Editing a nanobody against a bacterial ester cyclase

The target is a bacterial ester cyclase: MLEKNFNEIPDLHFEVQLLVSNNIYLASRLRFDCTPQKDFLGLHINGKRVSFTENVFYQFNEGKIEQVWSVIDKLAIENQL

The starting binder is a nanobody, numbered sequentially along its chain: EVQLVESGGGLVQPGGSLRLSCTASGMTYNILGMGWYRQAPGNQRELAATIYVNGITNYADSVKGRFTISRDKNTVYLQMNSLKPEDTAVYYCHLLRLIRHSDAPVYWGQGTQVTVSS

A model of the two together, with the target as the first chain:
């Protein structure tokens, strides 16, 4: 297929730095190490390898994701460009 | 996409045990967590147990001490001991996969029936 999985990143590598969960919430801090090919978070990365963190909370309702709260360390990405 | 195949359900007497398994196939990279939800007739689908990629587990209060979740690569297991009639439900395999930052779609199996009855 020339276009795969509509915005998936099949080789996304991540590390869990922190993860806490109960029956409703999953709260995590993830570290990504990847090579976005085009504009990413409004930054012109153009294929450069970057490492950054995301603090992300997921709220579940009956096992489905109902809400996502995310903060990405965009400044860290900018400082690598 | 991701396909989930459950097995191990069945009919068991109170106090008995069952072991459920679920194997993920297809696009199984970047699994953040796998687990089990269950749904009894007339009820909402509720969490039974989840295990995350870093090994952290979460259990519903109603199953703590009786159920043990474990994972080996793309297969998740639920050891269910000391089963009660209240555990009667369809058990659905649940998989959370990170496809990009923030975006972690949920995948479901078809379900396997567990019936606890004398």
């Amino acid at each position: 297929m020339l276009e795969k999985n509509f915005n998936e990143i099949p080789d996304l590598h991540f590390e869990v730095q922190l993860l806490v969960s109960n029956n409703i919430y999953l709260a995590s801090r993830l570290r990504f190490d990847c090579t976005p090919q085009k504009d990413f978070l409004g930054l012109h990365i153009n294929g450069k390898r970057v490492s950054f963190t995301e603090n992300v909370f997921y709220q579940f309702n009956e096992g489905k994701i109902e809400q996502v709260w995310s903060v990405i360390d965009k400044l860290a990405i900018e400082n690598q460009l | 996409e991701v396909q989930l195949v459950e097995s191990g359900g069945g009919l068991v007497q109170p106090g008995g045990s069952l072991r459920l398994s679920c194997t993920a196939s297809g696009m199984t990279y970047n699994i953040l967590g796998m687990g089990w939800y269950r749904q009894a007739p007339g009820n909402q689908r509720e969490l039974a147990a989840t295990i995350y990629v870093n090994g952290i587990t979460n259990y519903a209060d109603s199953v703590k001490g009786r159920f043990t979740i474990s994972r080996d690569k793309n297969t998740v297991y639920l050891q269910m001991n000391s089963l009660k009639p209240e555990d009667t439900a369809v058990y659905y395999c649940h998989l959370l996969r990170l496809i990009r930052h923030s975006d972690a779609p949920v995948y479901w199996g078809q379900g396997t029936q567990v019936t606890v009855s004398s």

Every structure and outcome here is a computed view of the interface, not a laboratory result.

1. The first candidate changes binder Tyr29 to Phe and Ser102 to Leu. Tyr29, in CDR1, hydrogen-bonds to target Glu8, and Ser102, in CDR3, to target Glu54, Tyr58 and Ser70. Where does it land relative to the reference, the best design so far? Prediction: below it. Phe29 has no lasting contact and Leu102 only grazes target Val68, so both hydroxyls are probably given up for little return.

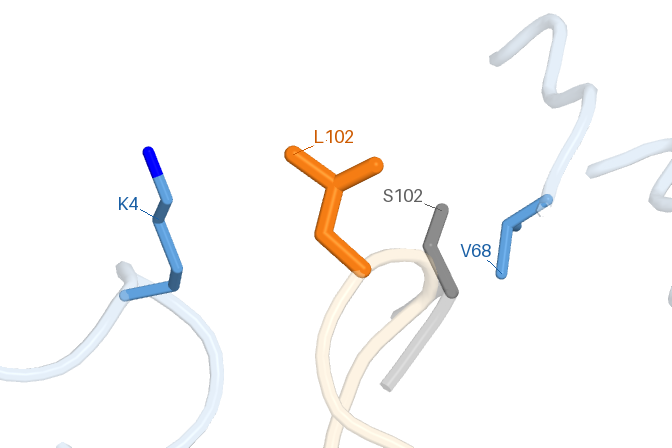
Ser102 to Leu near target Lys4 and Val68, with the old side chain gray, the new one orange and target residues blue. These views use one predicted model apiece and draw its polar contacts as dashes; only those that persist from model to model count as bonds in the text.

2. Binder Asn30 to Ile comes with His101 to Trp. Asn30 rests on target Phe14, and His101 on target Phe32, Phe40 and Ile72. In what direction, if any, would binding move? Prediction: sharply downward. Ile30 keeps Phe14 and Trp101 reaches further, to target Ile9, Leu12, Phe52 and Glu54, but the binder sits differently. Fitting the bulky ring may disturb the rest of the interface, though Ile30 could share the blame.

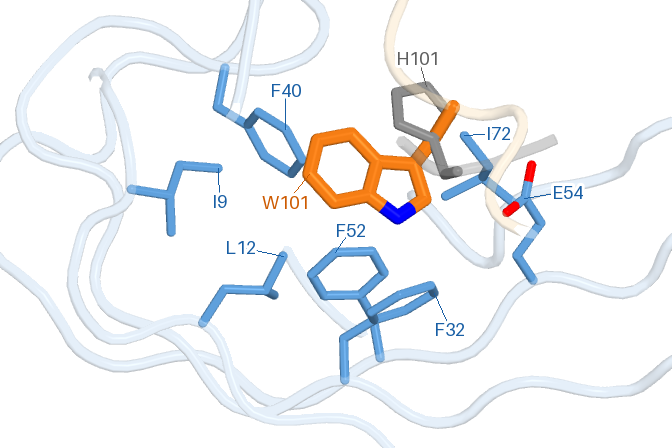
His101 to Trp among target Ile9, Leu12, Phe32, Phe40, Phe52, Glu54 and Ile72.

3. Binder Asn54, in CDR2, touches target Val16, and binder Ala104 lies against target Tyr58. Would Asn54 to Phe with Ala104 to Glu be an upgrade for binding? Prediction: no, a large downgrade. The binder can no longer be placed reliably, so contacts cannot explain the result. Either spot may lack room for a larger side chain.

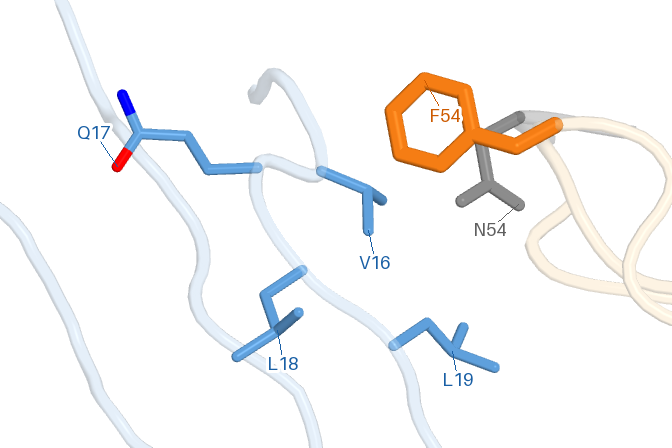
Asn54 to Phe beside target Val16, Gln17, Leu18 and Leu19.

4. Imagine changing binder Arg100 to Glu and Ser102 to Tyr. Arg100 brushes target Phe6, Asn7 and Leu12, while Ser102 holds its hydrogen bonds. How would affinity compare? Prediction: lower than the reference. Glu100 skims target Lys4 and Phe6, Tyr102 skims Val68 and Ser70, and binder His94 no longer nestles against target Gly63. The serine's bonds again go unreplaced, a plausible cost.

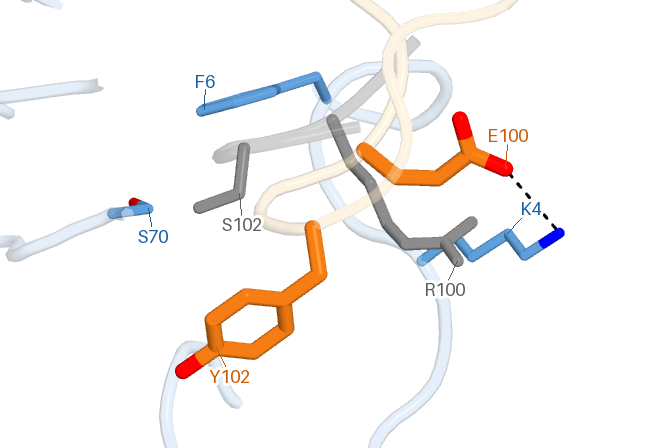
Arg100 to Glu and Ser102 to Tyr near target Lys4, Phe6 and Ser70.

5. This candidate takes binder Met27 to Tyr and Asn54 to Trp. Met27 has no regular target partner, and Asn54 meets target Val16. How does it bind? Prediction: far more weakly than the reference. No dependable arrangement emerges. Both candidates with an aromatic ring at 54 behave this way, which suggests crowding, although neither tests that edit alone.

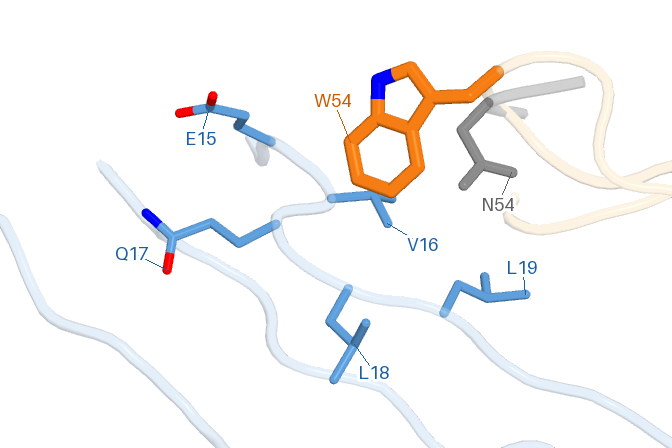
Asn54 to Trp beside the target stretch from Glu15 to Leu19.

6. Binder His101 sits against target Phe32, Phe40 and Ile72, while binder Pro105 makes no consistent contact. Where do His101 to Asn and Pro105 to Ser put the candidate? Prediction: above the reference, and both edits carry forward. Asn101 touches target Phe32 and Phe52 and hydrogen-bonds to Glu54. Ser105 grazes target Ile65, and binder Ser102 settles against target Glu54 and Val56. A smaller side chain and the loss of a rigid proline may let CDR3 seat more closely.

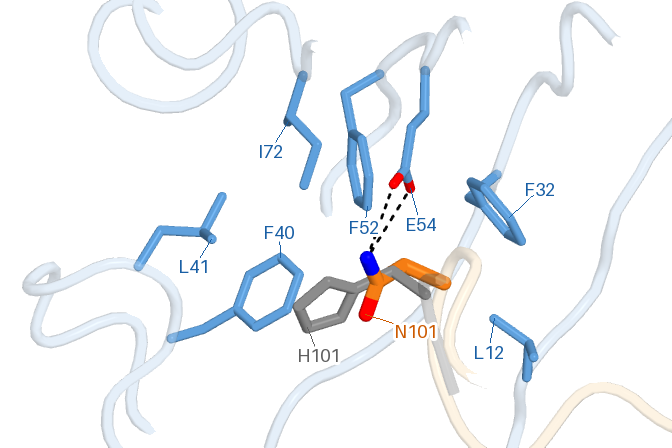
His101 to Asn among target residues including Phe32, Phe40, Phe52 and Glu54.

7. Next come binder Leu32 to Gly and Tyr52 to Phe. Leu32 covers target Phe14 and Leu26, and Tyr52 lies across target Leu19, Ser21 and Leu26. Which way would binding move? Prediction: steeply downward. The complex has no trustworthy pose. Glycine removes a nonpolar side chain from a nonpolar patch, and phenylalanine lacks the hydroxyl that can bond to Ser21, so either loss might matter.

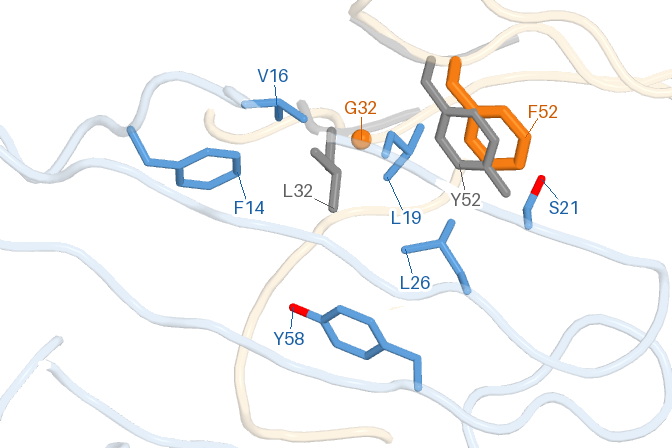
Tyr52 to Phe and Leu32 to Gly near target Phe14, Leu19, Ser21 and Leu26.

8. Suppose someone swaps binder Leu98 to Glu and Asn101 to Gln. Leu98 touches target Phe14 and Phe32, and Asn101 bonds to target Glu54. Is that an upgrade? Prediction: no, a major downgrade. Glu98 hydrogen-bonds to target Tyr58 but puts its charge against Phe14 and Leu30, close to the like-charged Glu54. Gln101 shifts to target Ile72, and both it and binder Ser102 are left without a bond to Glu54. Burying one acid beside another is a likely penalty.

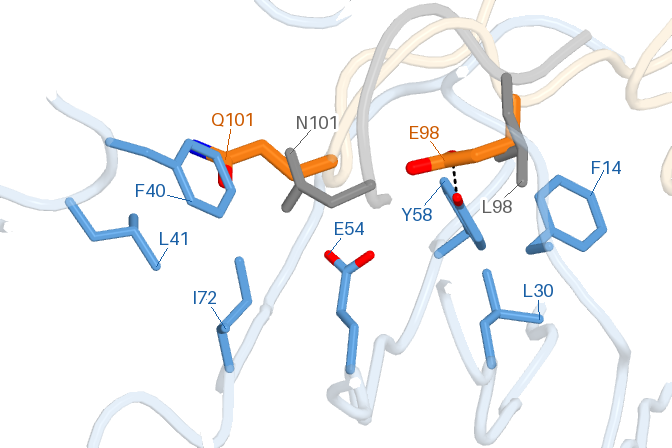
Asn101 to Gln and Leu98 to Glu near target Phe14, Leu30, Glu54, Tyr58 and Ile72.

9. Consider binder Asn58 to His with Ser102 to Leu. Asn58 hydrogen-bonds to the backbone of target Asn22, and Ser102 to target Glu54 and Tyr58. How would affinity compare? Prediction: higher, making this the new reference. His58 touches target Asn22 and bonds to Asn23. Leu102 enters a pocket of target Ile9, Leu12, Phe32, Phe40 and Phe52, displacing binder Asn101 from Phe32. Binder Asn30, Arg45 and Arg100 gain hydrogen bonds to target Leu12, Glu62 and Ile9, respectively. Leucine misses this pocket in candidate 1, perhaps because His101 occupies it there.

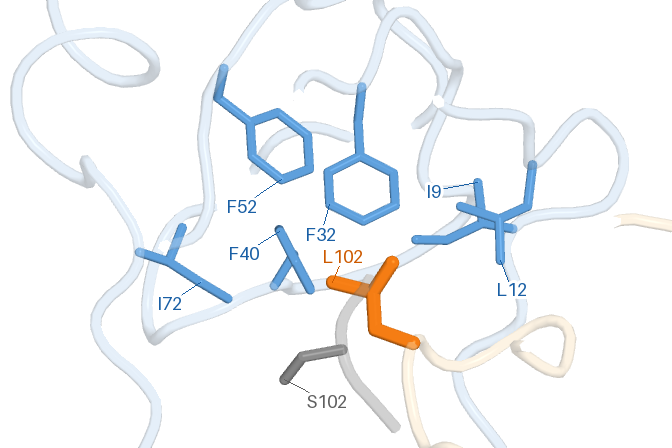
Ser102 to Leu among target Ile9, Leu12, Phe32, Phe40, Phe52 and Ile72.

10. Here binder Asn30 goes to Ile and His94 to Phe. The old residues hydrogen-bond to the target backbone at Leu12 and Gly63, respectively. How does this candidate bind? Prediction: much more weakly than the reference. Ile30 touches target Leu12 and Phe14, Phe94 finds no stable partner, and binder Leu32 slips off target Phe14 and Leu26. Neither new side chain can hydrogen-bond, which probably removes two anchors.

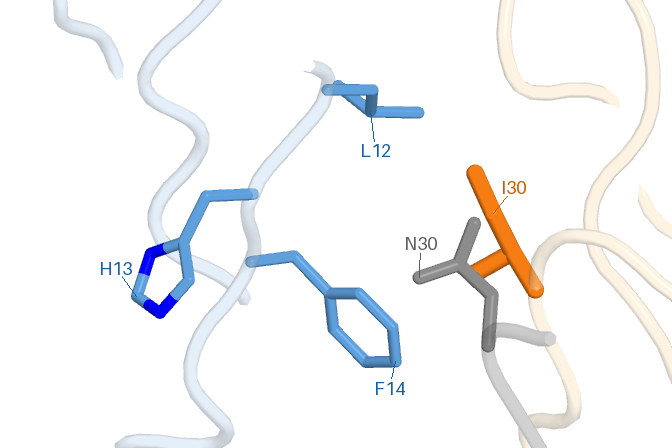
Asn30 to Ile beside target Leu12, His13 and Phe14.

11. Binder Val53 only brushes target Phe14 and Val16, while binder Leu102 fills the nonpolar pocket. Where does a candidate with Val53 to Ala and Leu102 to Tyr land? Prediction: below the reference. Ala53 meets target Phe14, but Tyr102 leaves the pocket for target Met1, and the hydrogen bonds gained by binder Asn30, Arg45 and Arg100 vanish. Tyrosine, with its rigid ring and polar tip, seems a poor fit from this position.

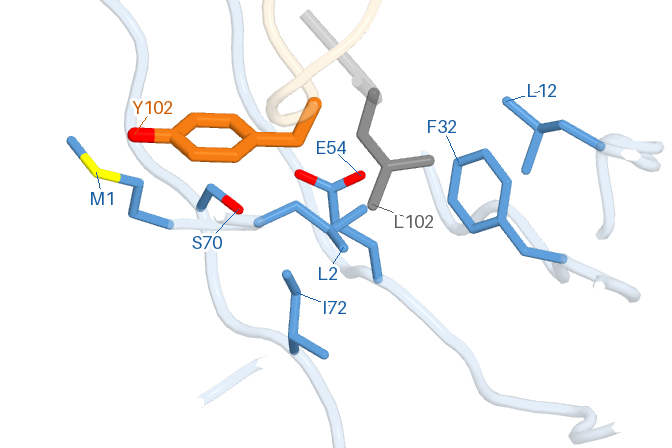
Leu102 to Tyr with target residues including Met1, Leu12, Phe32 and Glu54.

12. Binder Leu32 lies on target Phe14 and Leu26, with binder Val53 lightly touching target Phe14 and Val16. In what direction would Leu32 to Arg and Val53 to Met move binding? Prediction: far downward. The binder's position becomes uncertain. A long, charged arginine probably suits this oily patch badly, though methionine may add crowding.

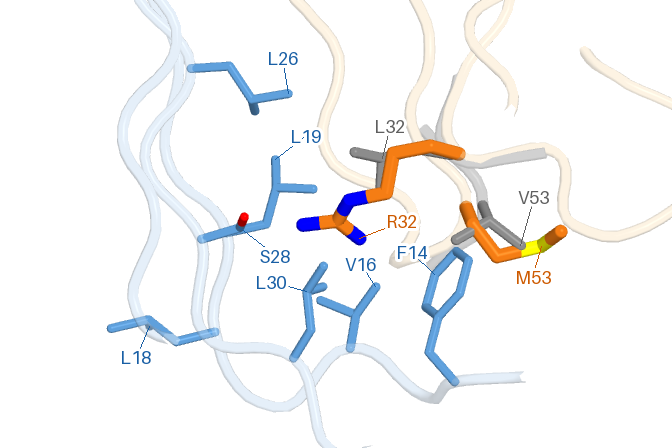
Leu32 to Arg and Val53 to Met near target Phe14, Val16, Leu26 and Leu30.

13. Suppose binder Asn101, now against target Asn5, goes to His, and the pocket residue Leu102 goes to Pro. Would that be an upgrade? Prediction: no, a severe downgrade. His101 hydrogen-bonds to target Glu54 and Ser70, but Pro102 touches only target Val68, and the bonds from binder Asn30, Arg45 and Arg100 are lost. Short, stiff proline likely reshapes the loop, and the new bonds apparently cannot make up for leaving the pocket.

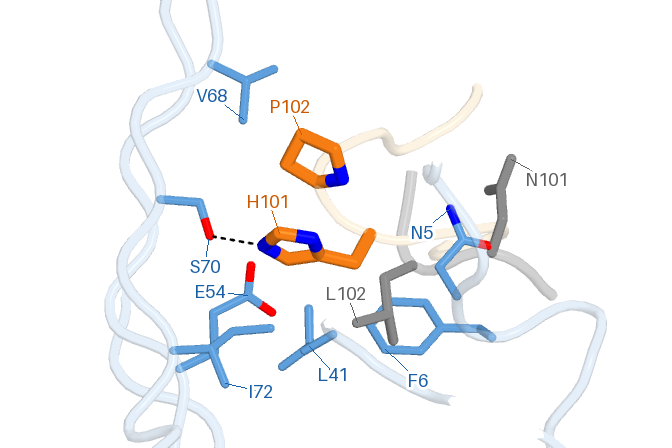
Leu102 to Pro and Asn101 to His near target Phe6, Glu54, Val68, Ser70 and Ile72.

14. Picture binder Leu32 to Arg paired with Val106 to Phe. Leu32 contacts target Phe14 and Leu26, and Val106 contacts target Ile65. How would affinity compare? Prediction: far lower than the reference. No convincing complex forms. Every replacement of Leu32 so far shares this result, hinting that its nonpolar contact matters, although Phe106 could also be too large.

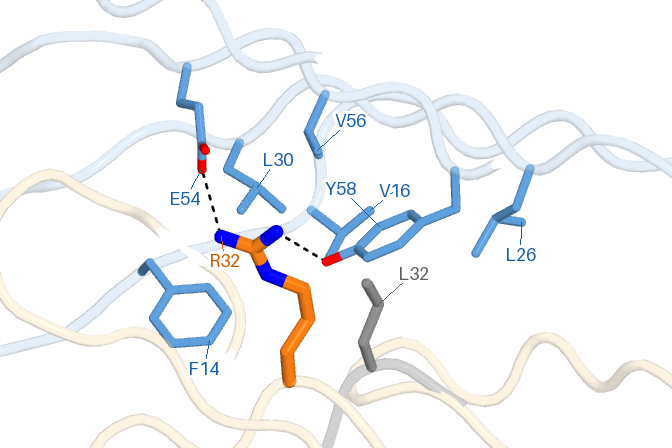
Leu32 to Arg near target Phe14, Leu26, Leu30, Glu54 and Tyr58.

15. The edits are binder Arg100 to Gly and Ser105 to Gly. Arg100 forms a salt bridge with target Glu8 and a backbone hydrogen bond with Ile9, while Ser105 skims target Ile65. How does the candidate bind? Prediction: more weakly than the reference. Gly100 just reaches target Phe6, Gly105 has no steady partner, and binder Asn30, Arg45 and Tyr52 lose hydrogen bonds. The charge pair is gone, and two glycines may leave CDR3 too floppy.

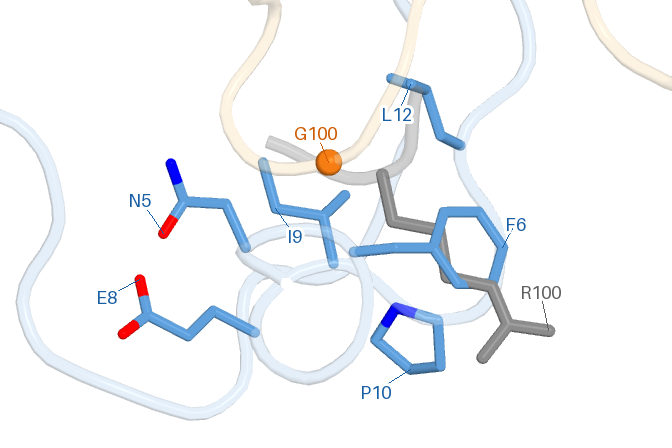
Arg100 to Gly near target Phe6, Glu8, Ile9 and Pro10.

16. Binder Asn101 touches target Asn5, and binder Val106 rests on target Ile65. Where would Asn101 to His with Val106 to Ser land? Prediction: well below the reference. His101 hydrogen-bonds to target Asn7, but Ser106 only grazes target Gly63 and Ile65. Binder Asn30 and Arg45 lose their bonds, and binder Leu32 leaves target Leu26. Serine probably covers Ile65 poorly, though returning histidine to 101 may also hurt.

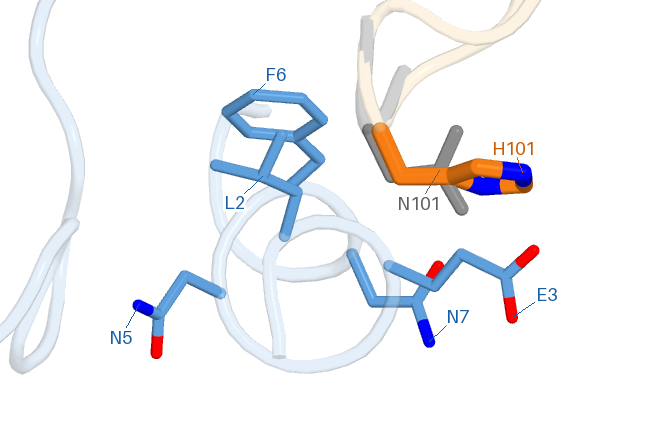
Asn101 to His near target Asn5, Phe6 and Asn7.

17. This candidate changes binder Ile99 to Met and Leu102 to Met. Ile99 brushes target Leu12, and Leu102 sits among target Ile9, Leu12, Phe32, Phe40 and Phe52. Which way would binding move? Prediction: upward, and both edits are kept. Met99 still only brushes Leu12, while Met102 retains leucine's partners and adds target Glu54 and Ile72. Its longer, flexible chain plausibly fills the pocket better, although the edits are not tested separately.

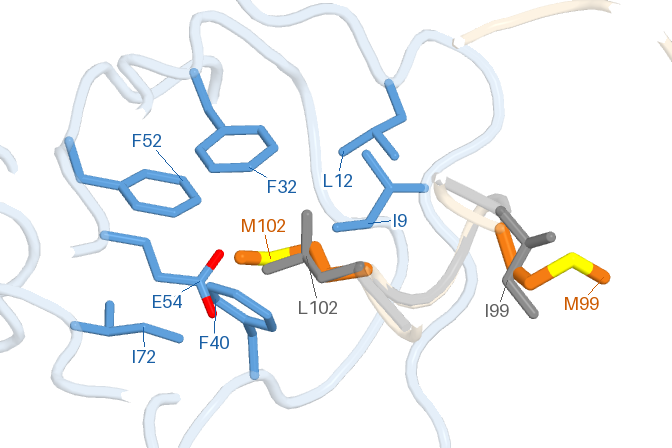
Leu102 to Met and Ile99 to Met with target Ile9, Leu12, Phe32, Phe40, Phe52, Glu54 and Ile72.

Candidate 17 is the best overall, with a confidently modelled interface and far better predicted binding than the start. It carries Asn58 to His, Ile99 to Met, His101 to Asn, Ser102 to Met and Pro105 to Ser.

Its sequence is: EVQLVESGGGLVQPGGSLRLSCTASGMTYNILGMGWYRQAPGNQRELAATIYVNGITHYADSVKGRFTISRDKNTVYLQMNSLKPEDTAVYYCHLLRLMRNMDASVYWGQGTQVTVSS

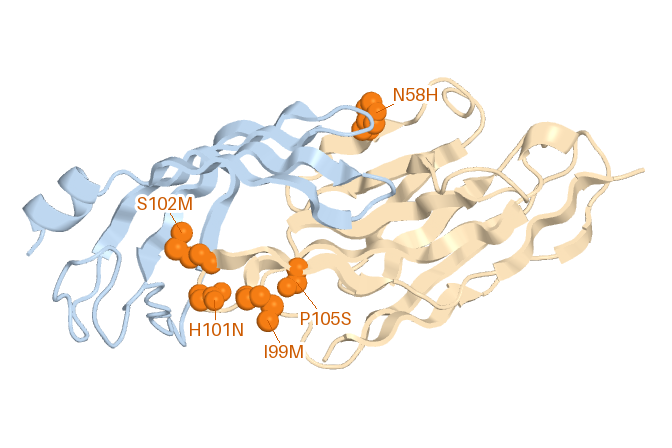
The final complex, with the target pale blue, the binder pale orange and side chains that differ from the start as orange spheres.

What does this target want? Remembering that every edit comes paired with another, the predictions favor a flexible, nonpolar side chain at binder 102, Met or Leu, in the pocket around target Phe32, Phe40 and Phe52, with a small Asn at 101 leaving it room. They also favor keeping binder Leu32 and Leu98 on target Phe14, Tyr52 across target Leu19 and Leu26, and Val106 on target Ile65. Around these, they favor hydrogen bonds from binder Asn30, His58, His94 and Arg100 to target Leu12, Asn23, Gly63 and Ile9, respectively.

The predictions disfavor charges at binder 32 or 98, aromatic rings at 54, Tyr or Pro at 102, glycines at 32 or in CDR3, and nonpolar replacements for the side chains at 30 and 94 that bond to the target's backbone.